Mutating a nanobody against a Bacillota PRD domain-containing protein

The target is a PRD domain-containing protein from Bacillota: MTHWAYNYQKRRSCYRLSLNYALGEKSDSKDGMKYAKMIGSIVNLVRYTLNMKMDQENIHYSRFITHVKFFVERFYADKLLSDQEKMLFEQIAHLYPQAMDVAFKIKDYIKQVHSIVIPNDELTYLAVHIHRLISYQQLK

The starting nanobody is: EVQLVESGGGVVQPGGSLRLSCVASRISIEDYMMAWYRQTPGNQRDWLATILFADETVYADSVKGRFTVSRDNAKNTVYLQMNSLRPEDTALYYCRDFDYGYWGQGTLVTVSS

The predicted pose of the binder on its target:
Amino acid sequence: MTHWAYNYQKRRSCYRLSLNYALGEKSDSKDGMKYAKMIGSIVNLVRYTLNMKMDQENIHYSRFITHVKFFVERFYADKLLSDQEKMLFEQIAHLYPQAMDVAFKIKDYIKQVHSIVIPNDELTYLAVHIHRLISYQQLK
Amino acid sequence: EVQLVESGGGVVQPGGSLRLSCVASRISIEDYMMAWYRQTPGNQRDWLATILFADETVYADSVKGRFTVSRDNAKNTVYLQMNSLRPEDTALYYCRDFDYGYWGQGTLVTVSS
């Protein structure tokens, strides 16, 4: 078991309780588990890629987790954002190239594990949040 | 739940100006990324402008130099200043948050003589 997998398992009960509250109790056992697994995998991929320590007091880390939650909800609902914002995507990729590279690693992970190619509009949103994490980490 | 309420739309002549407002509730916009879109009948919503962290701004080519996005954190409000308006700017204008993806209900802008 890798270090990140162990830490994910220890934090899973907190994510499960928060996710169960948000999704309602009667549908939580099976859907909550797959949501928590995917959220954790994406968060840990970003943490490993950026060599980040877990910091529960970092508001930008909390906001990134929240965005990943909504992304995963759209993913399982088959409601991923469409490729309508090509110009925004291009501008964010130029402004935040390191963050976009990390977002492409998430895209590759999802293609390998779920056989689904996520659209560029989702990468735009991921990259903006990932950039905020990178910027905060660099200030220390 | 987050609510976004747009206002400031109206009828204006070509070359005129309008300032749209988007008041947010149940979030503090200070740390949120906020965007403006517009939609004409029968078409998809078009992205116009985004205000990012640290008030960095990005614009669609069609409005760059004419539109300015800004925010007032004390009023929890995002603005879209629209100058040099053209008939093709006639649309329903929406604001949107990037974190949760909520939409406002829109405010109508009509540019005609």

All the structures and outcomes here are computed predictions, not measurements.

If the binder takes on L52N and D99Q, its engagement with the target will likely be severely impaired. In the starting design, L52 in CDR2 rests against the target's I92 and Y96, while D99 in CDR3 hydrogen bonds to the target's H129. Asparagine may be too polar for the first site and glutamine too long for the second, but the variant cannot be placed reliably enough to tell.

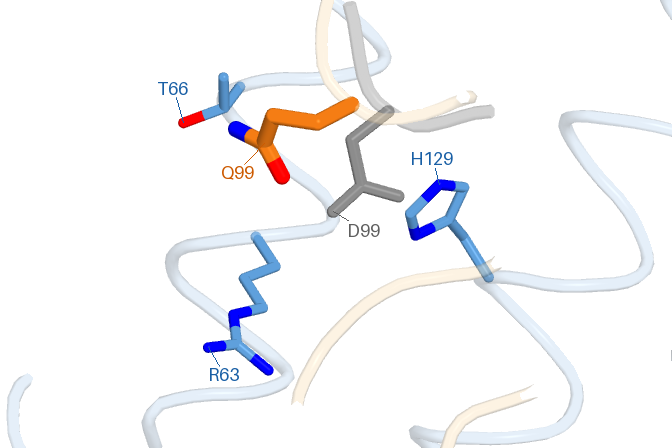
D99Q laid onto the earlier design's pose near target R63, T66 and H129, with the old side chain gray, the new one orange and target residues blue. These views use one predicted model apiece and draw its polar contacts as dashes; the text follows the consensus of the predictions, so the two can differ.

For D31G with F53Y, the prediction is unfavorable. The binder's D31 in CDR1 forms a salt bridge with target R63, and its F53 in CDR2 lies against target R132. Glycine removes the charge and loosens the backbone, while tyrosine adds a hydroxyl. The new contacts are uncertain, and either mutation could be responsible.

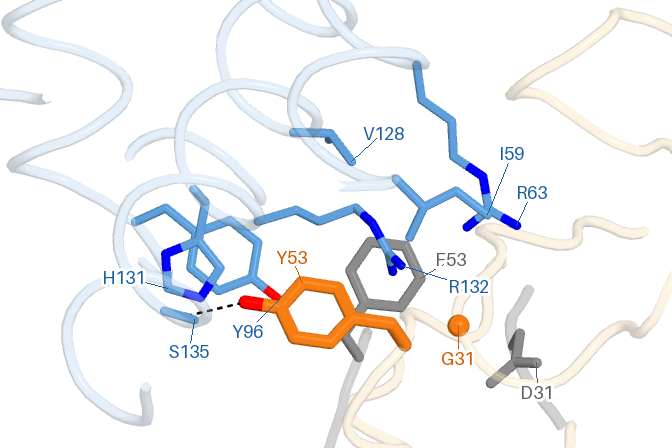
D31G and F53Y, with target residues including R63, V128 and R132.

Applied to the starting binder, D31M and F53D are predicted to be detrimental to binding. Aspartate at 53 could in principle pair with target R132, but no dependable binding arrangement emerges. Losing the ring at 53, the charge at 31 or both may account for the drop.

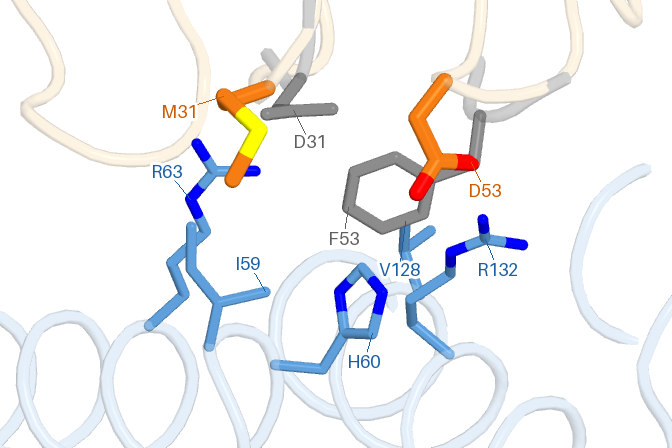
D31M and F53D laid onto the earlier design's pose, near target R63, V128 and R132.

With M33D and F53Q, binding is expected to fall sharply. The binder's M33 touches target V128, close to where F53 meets target R132. The variant's placement is unresolved, but turning both nonpolar side chains polar probably weakens the packing there.

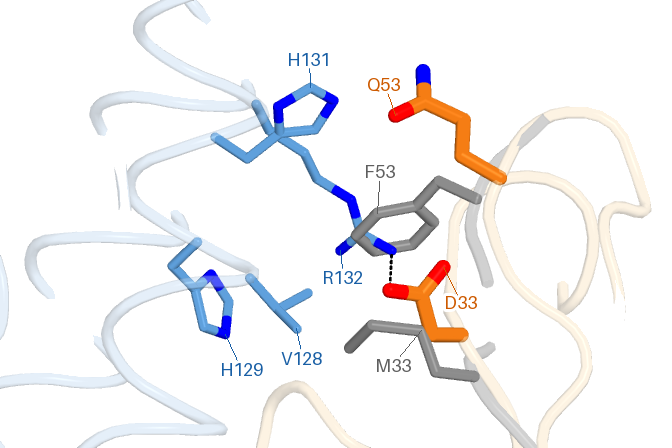
M33D and F53Q beside target V128, H129, H131 and R132.

Give the binder F53L and E56L, and its engagement will likely be impaired. Leucine lacks the flat face that F53 offers target R132, and it cannot make the hydrogen bond that E56 forms with target Y96. Where the leucines end up is unclear.

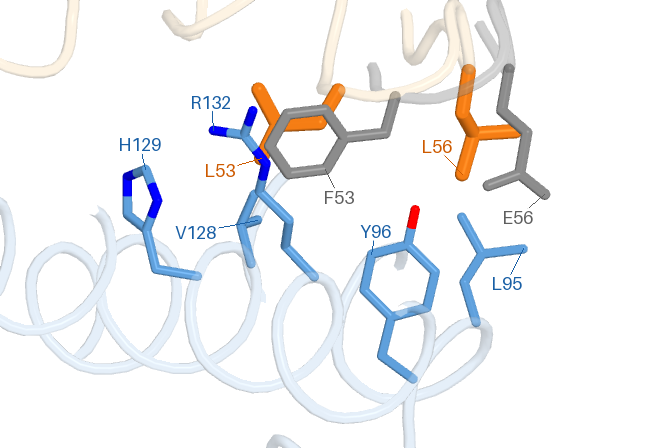
F53L and E56L, with target residues including L95, Y96 and R132.

The computed verdict on L52F with Y59A is strongly unfavorable. The binder's Y59 hydrogen bonds to target Q91 through its backbone, which alanine could also do. That hints at the larger F52 crowding target I92 and Y96, although there is no trustworthy model of this complex and Y59A could matter too.

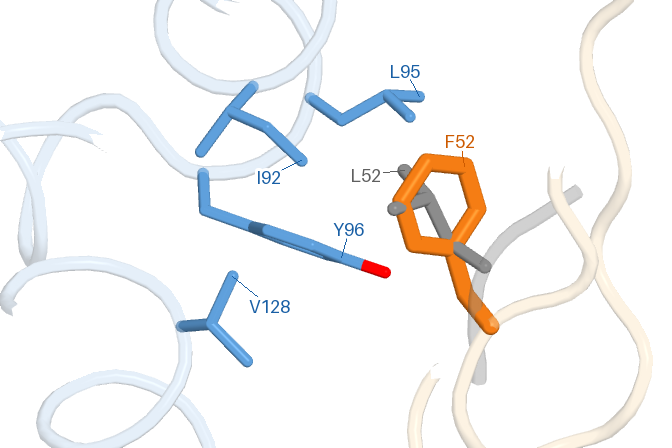
L52F among target I92, L95, Y96 and V128.

Y100H and G101D, both in CDR3, are predicted to be highly beneficial. The binder's Y100 contacts target T66 and F70, and the smaller histidine keeps only F70. G101 has no lasting contact, whereas aspartate reaches target L81. The whole binder also shifts: its D31 backbone hydrogen bonds to target H67, its Y32 settles against that same histidine, and its F53 meets target H129. The gain may come from this reseating, and neither mutation can be credited alone. This becomes the working design.

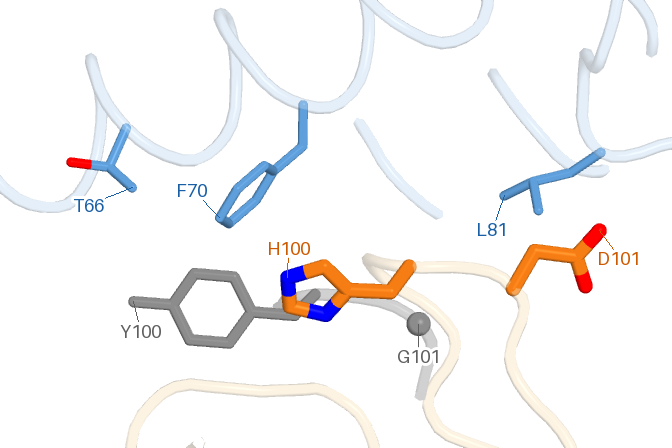
Y100H and G101D with target T66, F70 and L81.

Once F98S is introduced, binding is expected to decrease relative to the working design. The binder's F98 in CDR3 sits among target L81, L88 and Y125, while serine only grazes Y125. The CDR1 contacts with target H67 also disappear. Serine seems too small and polar for this hydrophobic patch.

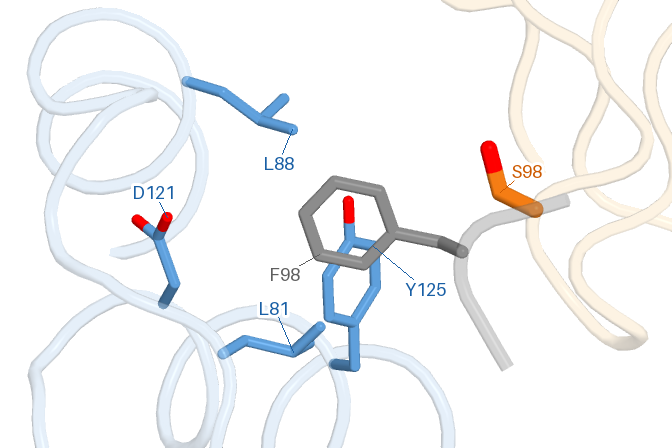
F98S with target L81, L88, D121 and Y125.

If the working design takes on E56F, engagement will likely suffer badly. The glutamate lies against target Y96 and hydrogen bonds to it, whereas phenylalanine touches target L95 instead. Nearby, the binder's L52 loses target I92 and its F53 loses target H129. A bulky nonpolar ring here apparently unsettles the rest of CDR2.

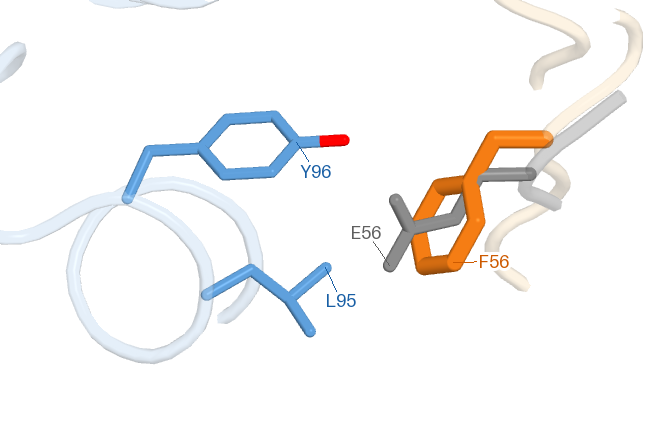
E56F next to target L95 and Y96.

For L52V with F98Y, the prediction is favorable. The binder's L52 touches target I92, Y96 and V128, and valine keeps only V128. At 98, tyrosine retains target L88 but lets go of L81 and Y125. Elsewhere, binder D31 gains packing against target R63, and binder D99 against target F70. The contacts do not clearly explain the improvement, since both mutated residues touch less than before. Both mutations join the working design.

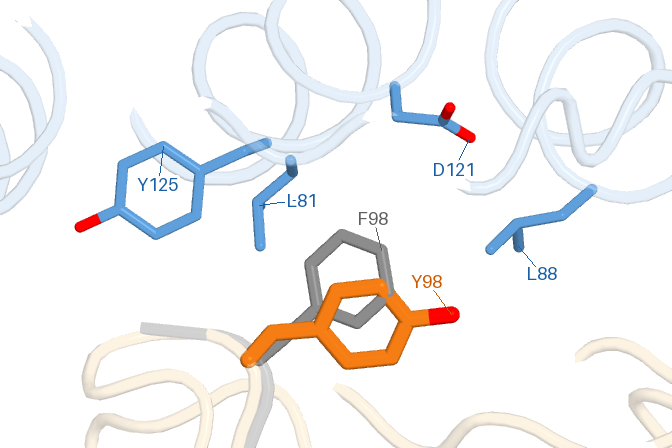
F98Y with target L81, L88, D121 and Y125.

Applied to this binder, Y59V and D101E are predicted to be very detrimental. Valine keeps the backbone hydrogen bond to target Q91, and glutamate still touches target L81, so the contacts leave this loss unexplained.

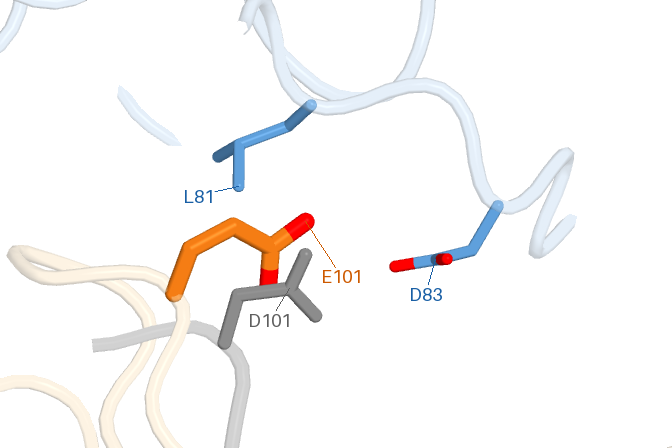
D101E beside target L81 and D83.

With D99E, binding is expected to drop far below that of the working design. The binder's D99 now hydrogen bonds to target H67, Y125 and H129, nestles against F70 and Y125, and bonds through its backbone to target R74. Glutamate keeps all of this and also presses against H67. With the charge unchanged, the likeliest reading is that the extra methylene strains a tight site.

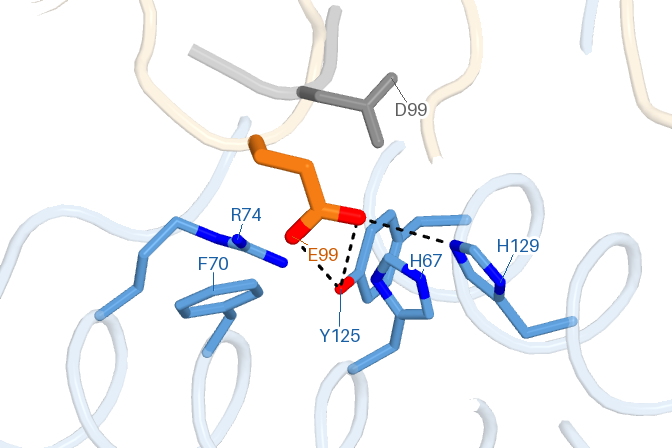
D99E surrounded by target H67, F70, R74, Y125 and H129.

Should the binder take on Y32R and Y98I, its engagement will likely be greatly impaired. Its Y32 leans on target H67 and its Y98 on target L88, and the variant has no well-defined position on the target. Both rings are lost, and arginine brings positive charge near a surface that already carries arginines. Any of these changes could contribute.

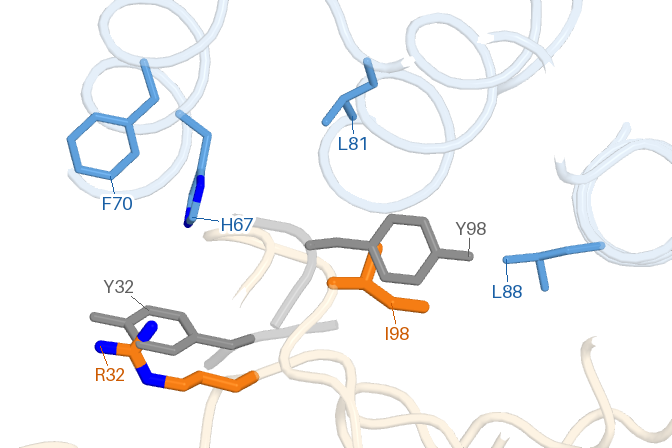
Y32R and Y98I with target H67, F70, L81 and L88.

The modelled effect of D99S on binding is favorable. Serine gives up the hydrogen bond to target H129 but keeps those to H67, Y125 and R74, along with the packing against F70 and Y125. The binder's Y32 now reaches target F70, its V52 reaches target Y96, and its framework Y37 hydrogen bonds to target D83, although its Y98 leaves target L88. Together with D99E, this suggests that a short polar side chain matters more here than a negative charge. D99S is carried forward.

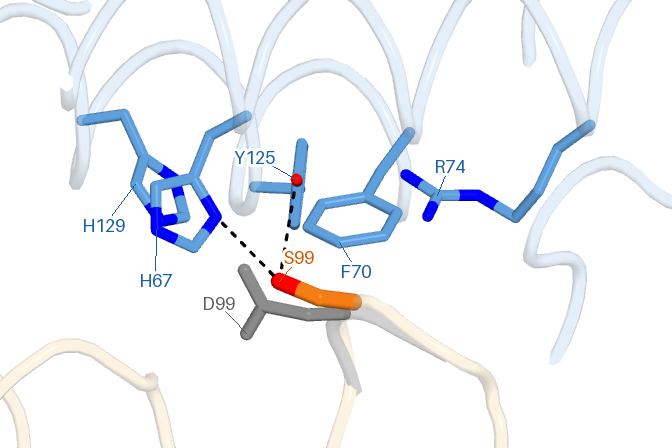
D99S surrounded by target H67, F70, R74, Y125 and H129.

D31W is predicted to be roughly neutral for binding. The aspartate forms salt bridges with target R63 and R132. Tryptophan instead spreads across target I59, H60, R63 and R132, keeping the backbone hydrogen bond to H67. Broader packing plausibly offsets the lost charge pairing, and the working design keeps D31.

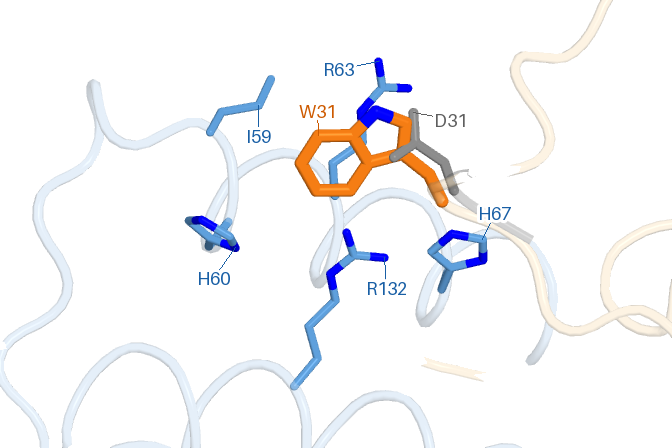
D31W with target I59, H60, R63, H67 and R132.

Once F53Y and S99K are introduced, binding is expected to decrease steeply. The binder's F53 covers target V128, H129 and R132, but tyrosine moves over to hydrogen bond with target R63. Lysine at 99 keeps target F70 and R74 while losing the hydrogen bonds to H67 and Y125. The binder shifts, and its D31 loses the salt bridge to target R132. Lysine is probably too long for its site, though the tyrosine may share the blame.

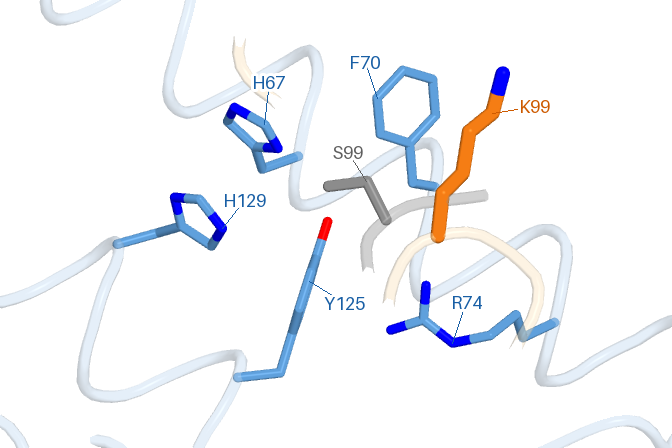
S99K with target H67, F70, R74, Y125 and H129.

The best design overall carries L52V, F98Y, D99S, Y100H and G101D. Its interface is modelled with confidence, and it is predicted to bind far better than the start: EVQLVESGGGVVQPGGSLRLSCVASRISIEDYMMAWYRQTPGNQRDWLATIVFADETVYADSVKGRFTVSRDNAKNTVYLQMNSLRPEDTALYYCRDYSHDYWGQGTLVTVSS

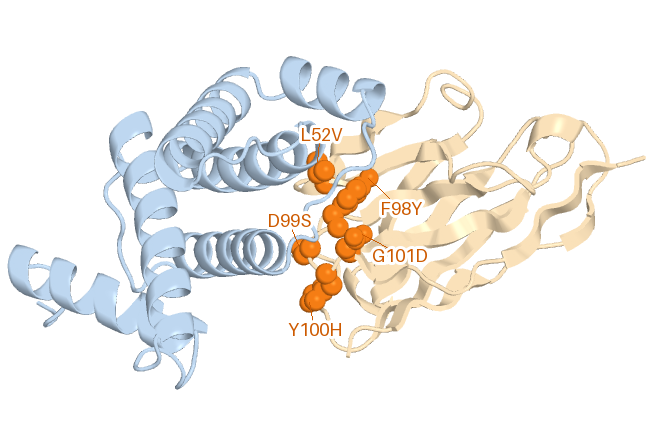
The whole final complex, with the target pale blue, the binder pale orange and the side chains that differ from the start as orange spheres.

On this largely helical surface, the predictions favor a small hydrogen-bonding residue at binder position 99, tucked among target H67, F70, R74 and Y125. They also favor H100 and D101 as a pair, against target F70 and L81, and V52 together with Y98. An aromatic ring at 98 looks preferable, even though Y98 ends without a steady target contact.

Around these, the favored binder keeps Y32 against target H67 and F70, and nonpolar M33 and F53 around target V128. Its framework contributes too, with W47 against target M87 and L88, and Y37 joining CDR3's R96 at target D83. Binder position 31 can meet target R63 and R132 with either an aspartate or a broad tryptophan ring.

The predictions argue most directly against glutamate at binder position 99, phenylalanine at 56 and serine at 98, each tested alone. Other long side chains at 99, asparagine or phenylalanine at 52, replacements for F53, and the pairs Y59V with D101E and Y32R with Y98I also look worth avoiding, though that evidence comes only from paired mutations.